Q: The target is a ricin B lectin domain-containing protein from Actinomycetes, possibly just one domain of it.

Target sequence: MTIRRWAAAAAAILSVAVLTGSAQAAPTAAPVPSGPVVITNDAHTNYLVPDDTVGNAGTFLQVYYRQDHPFPRTFQFEQVNGRPGIFHWKSARTGNCADARAGEPGGSVYLAACTTNKSQWWILRSTDESPARWVLSPFLNEDVAVTGLFGDDNYAPLRELPNPNSPTTSQMWHFTRQ

Starting minibinder sequence: LTLDELAEDVAYIIAFRQKMRKKSGLGPFTEEEFRAIVRKYLAEGEKHMGISLTEEEKEEFIKVVLELFEVVIKKY

The predicted pose of the binder on its target:
């Protein structure tokens, strides 16, 4: 059996967290929108939405390509009290908070009733592009980011982010104000 | 979309679905089920990328997805 060259490149994704010397939380260069936004993936142009049509606590976030869907697809970011650059990420419809648990690689993001748990805290980084793209990392693990997968009805995993200054396009998101 | 990106995506998709099956008290995907899911996404990816893999290339792709899947399920 012959291993193709592209297969060897996939094996090179051994995650080395090379965030050497970064003492700064990567502050956003662009302002985080204050109102509700639709979130779409830069690589796939699919929408980040709750798995249900409501945004109830217990549902997980997924990607969905079709633009004519009835899903509640807007989110709002509220700064965590006293913590500049750290946000609650909320469904605009239900107010439930995105929760990453421990932020483990491969993990899902789900909606939960908002609490003081740091599993519901998010670090937002913007890119230098215009309009800005956004990288969403759990506070509890800055070495991963919300990643959009190819297709529809697939969860949005937390995948390794070895260099926060050079995310993959699947880890970059457009925020479109509503 | 590249074949490398698709393989990683499919590995994560299958890993998540298998974990959801486990939560429901079901067993892991069989080899036949795993291969069928990979071939489904590969066909969708071929259409999206405008390419056509040979059968040998498809088997290699399945092998790559399996290797990535085994890494992913250990982490999650």
């Amino acid at each position: 059996m012959t291993i193709r060259r592209w297969a060897a490149a996939a094996a090179a994704i051994l995650s080395v967290a090379v965030l050497t010397g970064s003492a700064q939380a990567a502050p956003t260069a662009a302002p985080v929108p204050s109102g509700p936004v639709v979130i779409t993936n830069d690589a796939h142009t699919n929408y980040l939405v709750p798995d249900d049509t409501v945004g109830n606590a217990g549902t997980f976030l997924q990607v969905y390509y079709r633009q004519d869907h009835p899903f509640p697809r807007t989110f709002q970011f509220e700064q965590v009290n006293g913590r500049p650059g750290i946000f609650h990420w909320k469904s605009a419809r239900t107010g439930n908070c995105a929760d990453a648990r421990a932020g483990e690689p491969g993990g899902s993001v789900y909606l939960a009733a908002c609490t003081t748990n740091k599993s519901q805290w998010w670090i937002l980084r913007s890119t230098d592009e215009s309009p800005a793209r956004w990288v969403l990392s759990p506070f509890l693990n800055e070495d991963v980011a919300v990643t959009g997968l190819f297709g529809d009805d697939n969860y949005a995993p937390l995948r390794e982010l070895p260099n926060p200054n050079s995310p993959t396009t699947s880890q970059m998101w457009h925020f479109t104000r509503q | 979309l590249t074949l490398d990106e698709l393989a990683e995506d499919v590995a994560y998709i299958i890993a998540f679905r298998q974990k959801m099956r486990k939560k429901s008290g079901l067993g892991p995907f069989t080899e036949e089920e795993f291969r069928a899911i990979v071939r489904k996404y590969l066909a969708e990816g071929e259409k999206h990328m405008g390419i056509s893999l040979t059968e040998e290339e498809k088997e290699e792709f399945i092998k790559v997805v399996l290797e990535l899947f085994e890494v992913v399920i250990k982490k999650y």

Where does the binder sit?

A: All structures and binding outcomes here are computed, not measured. The binder's first helix lies across target loops and strands. Its Asp9 forms a salt bridge with target Arg159, Tyr12 rests against target Leu149 and Pro157, and Phe16 meets target Phe60 and Tyr155. Residues from the binder's N-terminus and first two helices surround target Phe150, while binder Arg17 and Tyr41 hydrogen-bond to target Asn154.

Q: The first trial changes binder histidine 48 to lysine and tyrosine 76 to leucine. What happens?

A: His48, in the second helix, touches target Phe150, and the terminal Tyr76 touches target Gly106. The variant scores far above the start and becomes the working design. Both new side chains keep the same partners, so the contacts do not explain the gain.

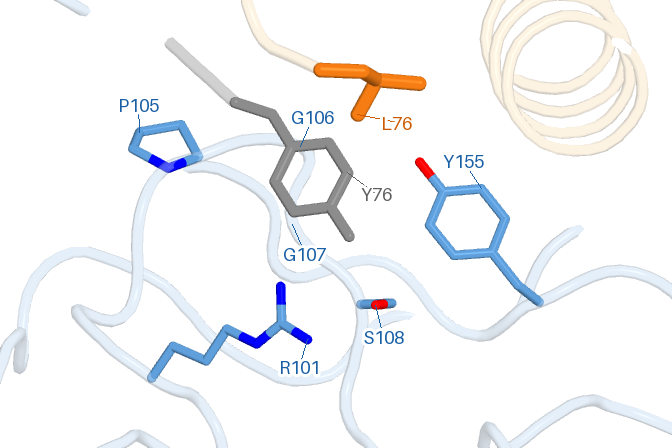
Tyrosine 76 to leucine near target Gly106 and Tyr155, with the old side chain gray, the new one orange and target residues blue. In every panel, a dashed line is a polar contact in that particular model; the text follows the consensus of the predictions, so the two can differ.

Q: What about tyrosine 12 to isoleucine with valine 64 to isoleucine?

A: Tyr12 spans target Gly106, Leu149, Tyr155, Pro157 and Arg159, while Val64, in the third helix, meets target Trp6. Predicted binding is greatly reduced, and the working design stands. The variant cannot be placed reliably. A short, branched isoleucine probably cannot cover the ring's surface, though neither substitution is tested alone.

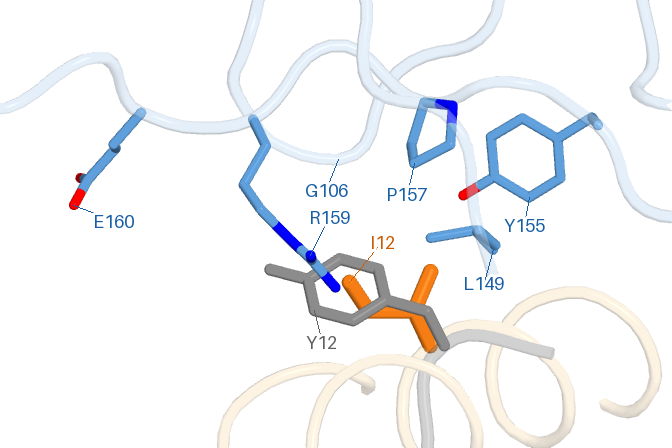
Tyrosine 12 to isoleucine, beside target Leu149, Pro157 and Arg159.

Q: And glycine 45 to isoleucine with glutamate 60 to leucine?

A: Gly45, in the second helix, grazes target Phe150, and Glu60, in the third, grazes target Ile3. This pair is predicted to bind far worse and is dropped. Ile45 now presses on target Phe150, but binder Leu1 and Tyr41 lose that ring, with Leu1 moving to target His44. Leu60 has no lasting contact. Bulk at position 45 may crowd out its neighbours.

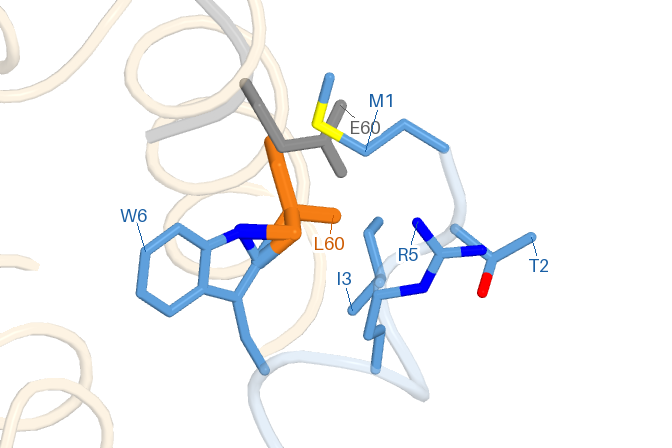
Glutamate 60 to leucine, near target Ile3 and Trp6.

Q: How do leucine 3 to valine, phenylalanine 16 to leucine and leucine 76 to asparagine fare?

A: Leu3, early in the first helix, touches target Met1. Phe16 lies against target Phe60, Ser108 and Tyr155, and Leu76 against target Gly106. The trial scores far below the working design and is set aside. No dependable pose emerges. Each substitution removes nonpolar surface, so any could contribute.

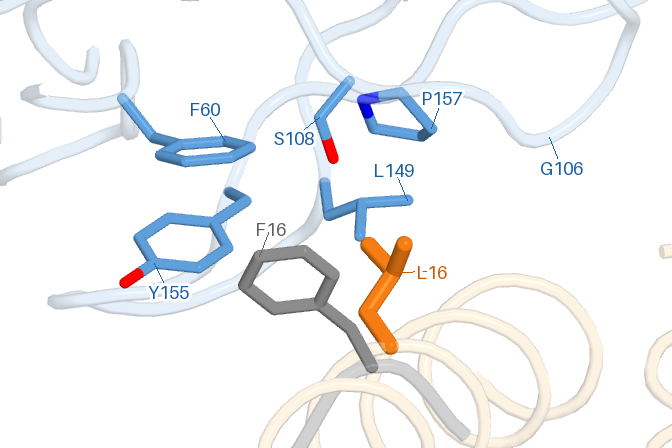
Phenylalanine 16 to leucine, among target Phe60, Ser108 and Tyr155.

Q: Suppose phenylalanine 16 to leucine comes with alanine 7 to isoleucine?

A: Phe16 has those same partners, while Ala7, also in the first helix, has no regular target contact. The combination is predicted to impair binding severely and is not kept. Its placement is uncertain. Leucine may fit the target's aromatic patch less well than a flat ring does.

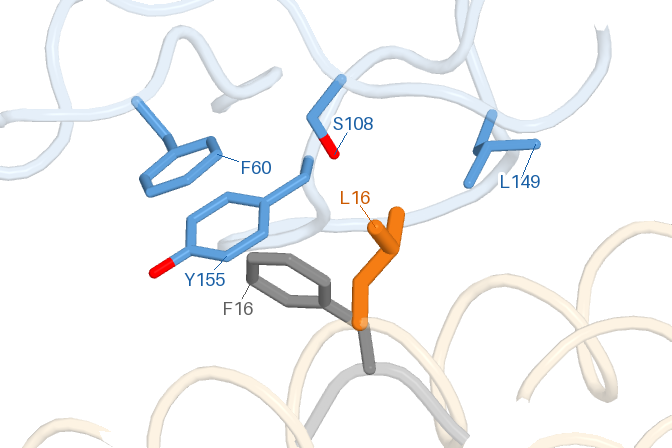
Phenylalanine 16 to leucine, with target Phe60, Leu149 and Tyr155.

Q: What follows from aspartate 9 to tyrosine and tyrosine 41 to tryptophan?

A: Asp9 touches target Leu149 and Phe150, hydrogen-bonds to the latter's backbone and pairs with target Arg159. Tyr41, in the second helix, touches target Phe150 and bonds to target Asn154. Predicted binding is sharply reduced, so both originals stay. There is no trustworthy pose, but losing the carboxylate and hydroxyl while adding bulk plausibly disrupts these polar contacts.

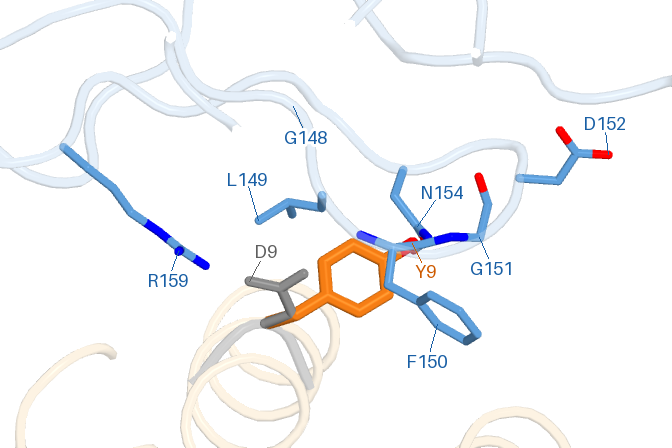
Aspartate 9 to tyrosine, laid onto the earlier design's pose beside target Leu149, Phe150 and Arg159.

Q: What of glutamate 67 to lysine, lysine 75 to methionine and leucine 76 to phenylalanine?

A: Glu67, in the third helix, has no stable target partner. In the tail, Lys75 touches target Pro105 and forms a salt bridge with target Glu160, and Leu76 meets target Gly106. Predicted binding is essentially unchanged, and the working design stays. Lys67 remains uninvolved, Met75 keeps only the proline contact, and Phe76 brushes target Gly106 and Tyr155. The salt bridge seems dispensable, unless the other substitutions offset its loss.

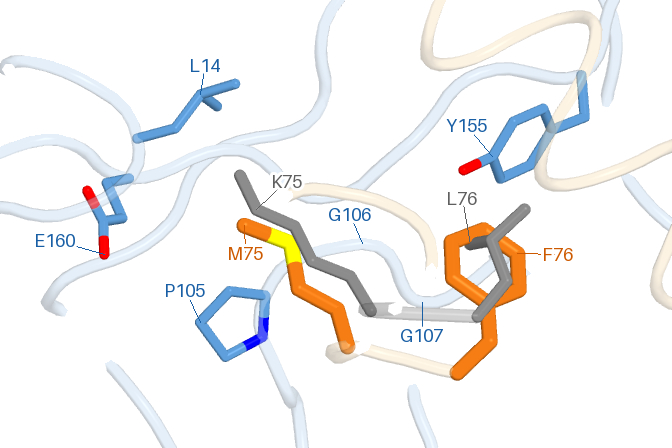
Lysine 75 to methionine and leucine 76 to phenylalanine, near target Pro105, Gly106 and Glu160.

Q: And isoleucine 13 to valine, tyrosine 41 to phenylalanine and leucine 68 to lysine?

A: Ile13, in the first helix, touches target Asn154, and Tyr41 bonds to it while contacting target Phe150. Leu68, in the third helix, lacks a persistent contact. The variant is predicted to bind much worse and is discarded. Val13 and Phe41 both touch target Asn154, but its hydrogen bonds from binder positions 41 and 17 disappear. Binder Asp9 and Tyr12 also lose some packing. The missing hydroxyl may matter, or Lys68 may disturb the binder's fold.

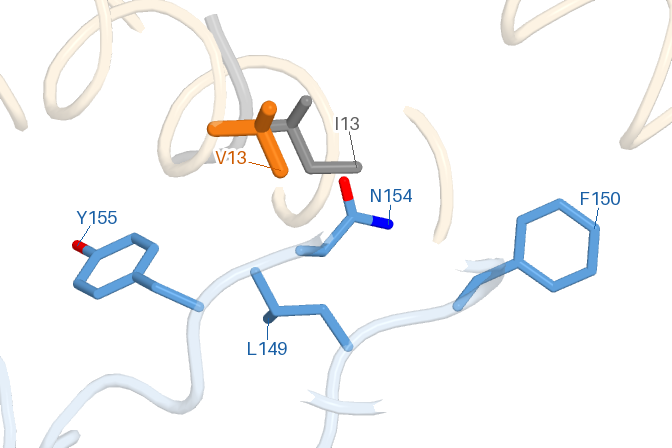
Isoleucine 13 to valine, beside target Leu149 and Asn154.

Q: Another trial takes aspartate 9 to glutamine, tyrosine 12 to arginine and leucine 76 to phenylalanine. How does it compare?

A: Asp9 and Tyr12 both engage target Leu149 and Arg159, and Leu76 touches target Gly106. It scores far below the working design, which is retained. No binding arrangement is clear. Removing a negative charge and adding a positive one near target Arg159 could turn attraction into repulsion.

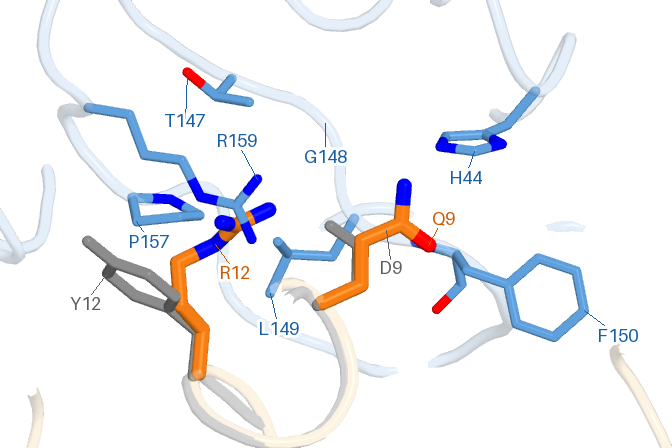
Aspartate 9 to glutamine and tyrosine 12 to arginine, laid onto the earlier design's pose near target Phe150 and Arg159.

Q: What about phenylalanine 16 to leucine with methionine 20 to leucine?

A: Phe16 sits against target Phe60, Ser108 and Tyr155, and Met20, a helical turn later, just reaches target Phe60. The pair is predicted to weaken binding greatly and is dropped. Again the pose is unresolved. Leu16 now appears in three such losses, which suggests the ring matters, although it is never changed alone.

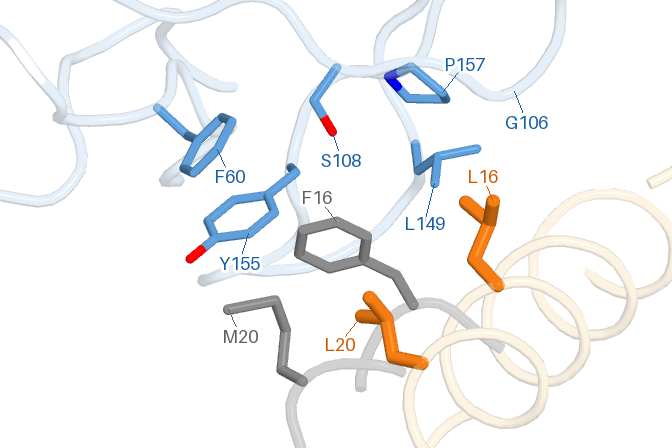
Phenylalanine 16 to leucine and methionine 20 to leucine, near target Phe60 and Tyr155.

Q: And leucine 1 to glutamate, aspartate 4 to histidine and leucine 6 to alanine?

A: At the binder's N-terminal end, both leucines lean on target Phe150, while Asp4 skims target Trp6. Predicted binding is far lower, and none is adopted. The complex cannot be modelled with confidence. A charged residue and a tiny one probably strip hydrophobic cover from target Phe150.

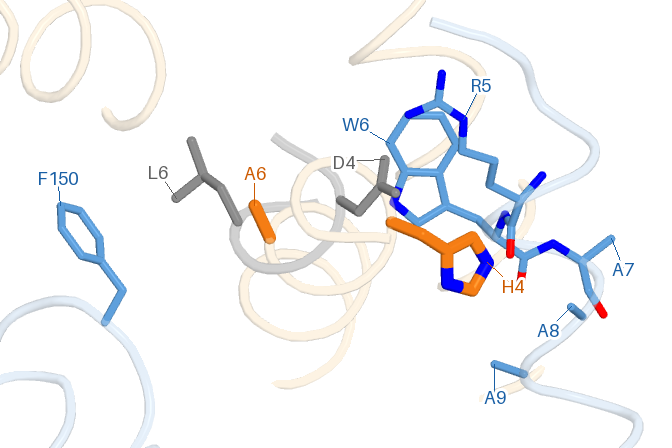
Leucine 6 to alanine and aspartate 4 to histidine, laid onto the earlier design's pose near target Trp6 and Phe150.

Q: What comes of valine 71 to leucine, isoleucine 73 to proline and leucine 76 to phenylalanine?

A: Val71, in the third helix, and Ile73, in the tail, have no settled target contacts. Leu76 touches target Gly106. Together the substitutions are predicted to improve binding, and all enter the working design. Pro73 meets target Pro105, while Phe76 rests on target Tyr155 and hydrogen-bonds through its backbone to target Ser108. Leu71 gains no partner, and binder Lys75 loses its salt bridge. Phe76 brings no gain in its earlier combinations, so proline's rigidity may help position it.

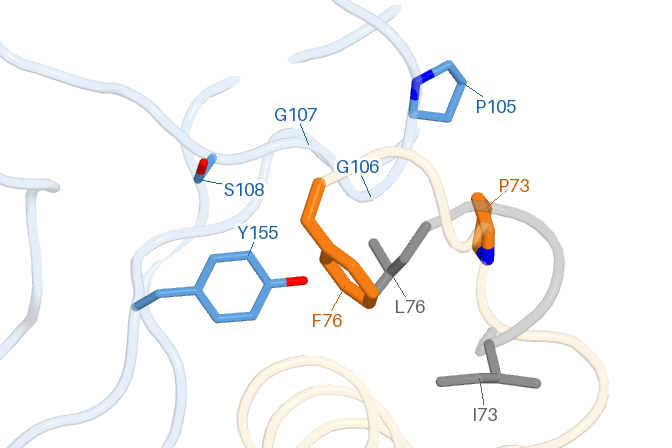
Leucine 76 to phenylalanine and isoleucine 73 to proline near target Pro105, Ser108 and Tyr155, with the old binder laid onto the new pose.

Q: How about glutamate 44 to valine and glutamate 60 to tyrosine?

A: Glu44, in the second helix, lies against target Phe150, and Glu60 now touches target Ile3 and Trp6. The result scores far below the working design and is not kept. Val44 holds its contact and binder Phe76 gains a backbone hydrogen bond to target Arg101, but Tyr60 loses both partners. Like leucine earlier, tyrosine may suit position 60 poorly, though Val44, a weaker helix former, could share the blame.

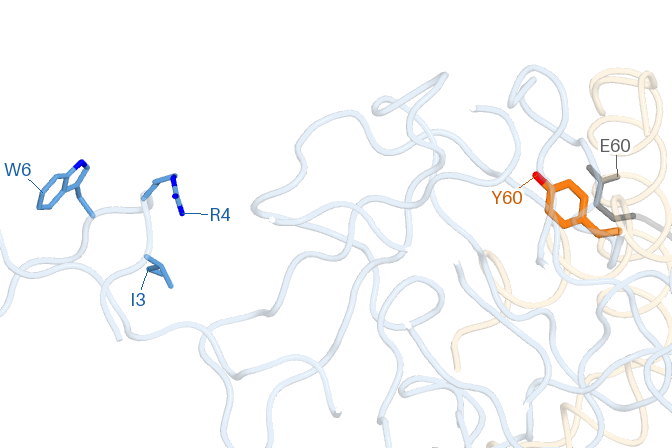
Glutamate 60 to tyrosine, beside target Ile3, Arg4 and Trp6.

Q: And leucine 6 to isoleucine with leucine 68 to methionine?

A: Leu6 touches target Phe150, whereas Leu68 has no consistent partner. Predicted binding is much reduced, so both leucines remain. Neither replacement holds a target contact. Binder Tyr12, Arg17 and Tyr41 lose target Leu149, Asn154 and Phe150 respectively, although Phe76 gains target Gly106 and Gly107. Isoleucine's branching near the backbone may shift the first helix, or Leu68 may support the fold.

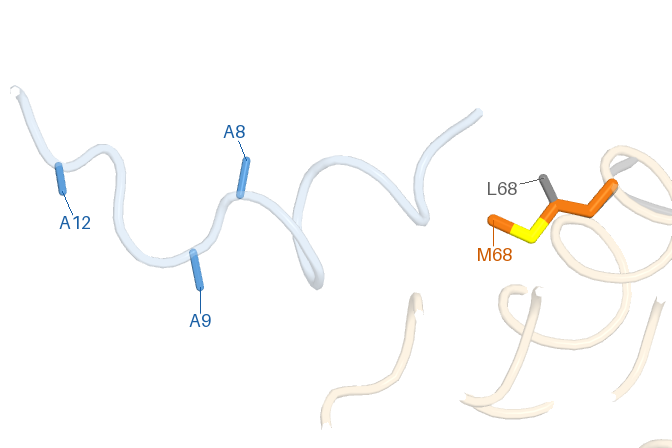
Leucine 68 to methionine, with target Ala8, Ala9 and Ala12.

Q: What do leucine 1 to methionine and glutamate 70 to asparagine do?

A: Leu1 touches target Phe150, and Glu70, in the third helix, makes no sustained contact. The pair is predicted to strengthen binding and joins the working design. Met1 reaches both His44 and Phe150 of the target, Asn70 stays uninvolved, and binder Phe76 gains a backbone hydrogen bond to target Arg101. Methionine's longer, flexible chain may help by spanning two target loops, but its effect is not isolated.

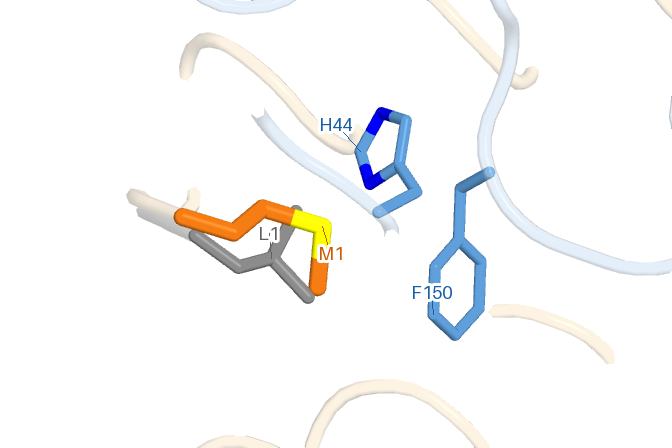
Leucine 1 to methionine, beside target His44 and Phe150.

Q: What about tyrosine 12 to tryptophan and leucine 26 to glutamate?

A: Tyr12 lies on target Leu149, Pro157 and Arg159, while Leu26, in a loop, has no steady partner. This variant is predicted to bind far worse and is left behind. Trp12 keeps those contacts and adds target Gly106, and Glu26 gains none. Binder Lys48 bonds to the backbone of target His44, while Phe76 loses target Arg101. The contacts do not readily explain so large a drop.

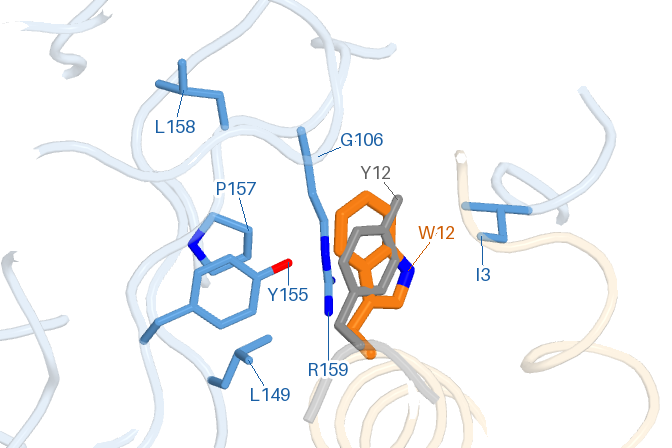
Tyrosine 12 to tryptophan, among target Gly106, Leu149, Pro157 and Arg159.

Q: And lysine 48 to histidine, proline 73 to lysine and phenylalanine 76 to tyrosine?

A: Lys48 touches target Phe150, and Pro73 meets target Pro105 and Gly106. Phe76 rests on target Tyr155 and bonds to target Arg101. The trial scores far below the working design, which stands. His48 keeps its contact, Lys73 has none, and Tyr76 moves to target Gly106, bonding to its backbone. Binder Lys75 trades target Glu104 for a salt bridge with target Glu160. The tail probably loses a favourable shape, though restoring His48 may also cost something.

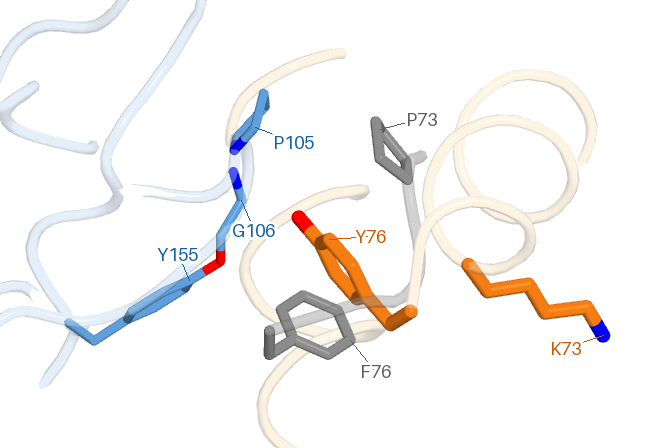
Phenylalanine 76 to tyrosine and proline 73 to lysine near target Pro105, Gly106 and Tyr155, with the old binder laid onto the new pose.

Q: Which design is best overall?

A: The one carrying Met1, Lys48, Asn70, Leu71, Pro73 and Phe76. It is predicted to bind far better than the start, with a confidently modelled interface.

Final sequence: MTLDELAEDVAYIIAFRQKMRKKSGLGPFTEEEFRAIVRKYLAEGEKKMGISLTEEEKEEFIKVVLELFNLVPKKF

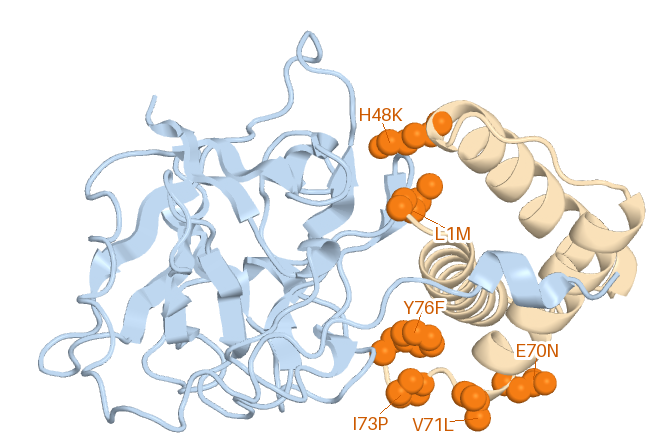
The whole final complex, with the target pale blue, the binder pale orange and side chains that differ from the start as orange spheres.

Q: What does this target want from a binder?

A: The predictions favor a first helix with aspartate at 9 for target Arg159 and the Phe150 backbone, tyrosine at 12 over target Leu149 and Pro157, and phenylalanine at 16 against target Phe60 and Tyr155. They favor hydrogen bonds from binder Arg17 and Tyr41 to target Asn154, and cover for target Phe150 from binder Met1, Leu6, Glu44 and Lys48. In the tail, they prefer proline at 73 against target Pro105, together with phenylalanine at 76 against target Tyr155.

Because substitutions come in groups, single-position lessons remain inferences. Still, the predictions argue against replacing binder Asp9, shrinking or enlarging Tyr12, removing the ring at 16 or the hydroxyl at 41, adding bulk at 45, making Glu60 hydrophobic, or thinning the nonpolar cover at 1 and 6.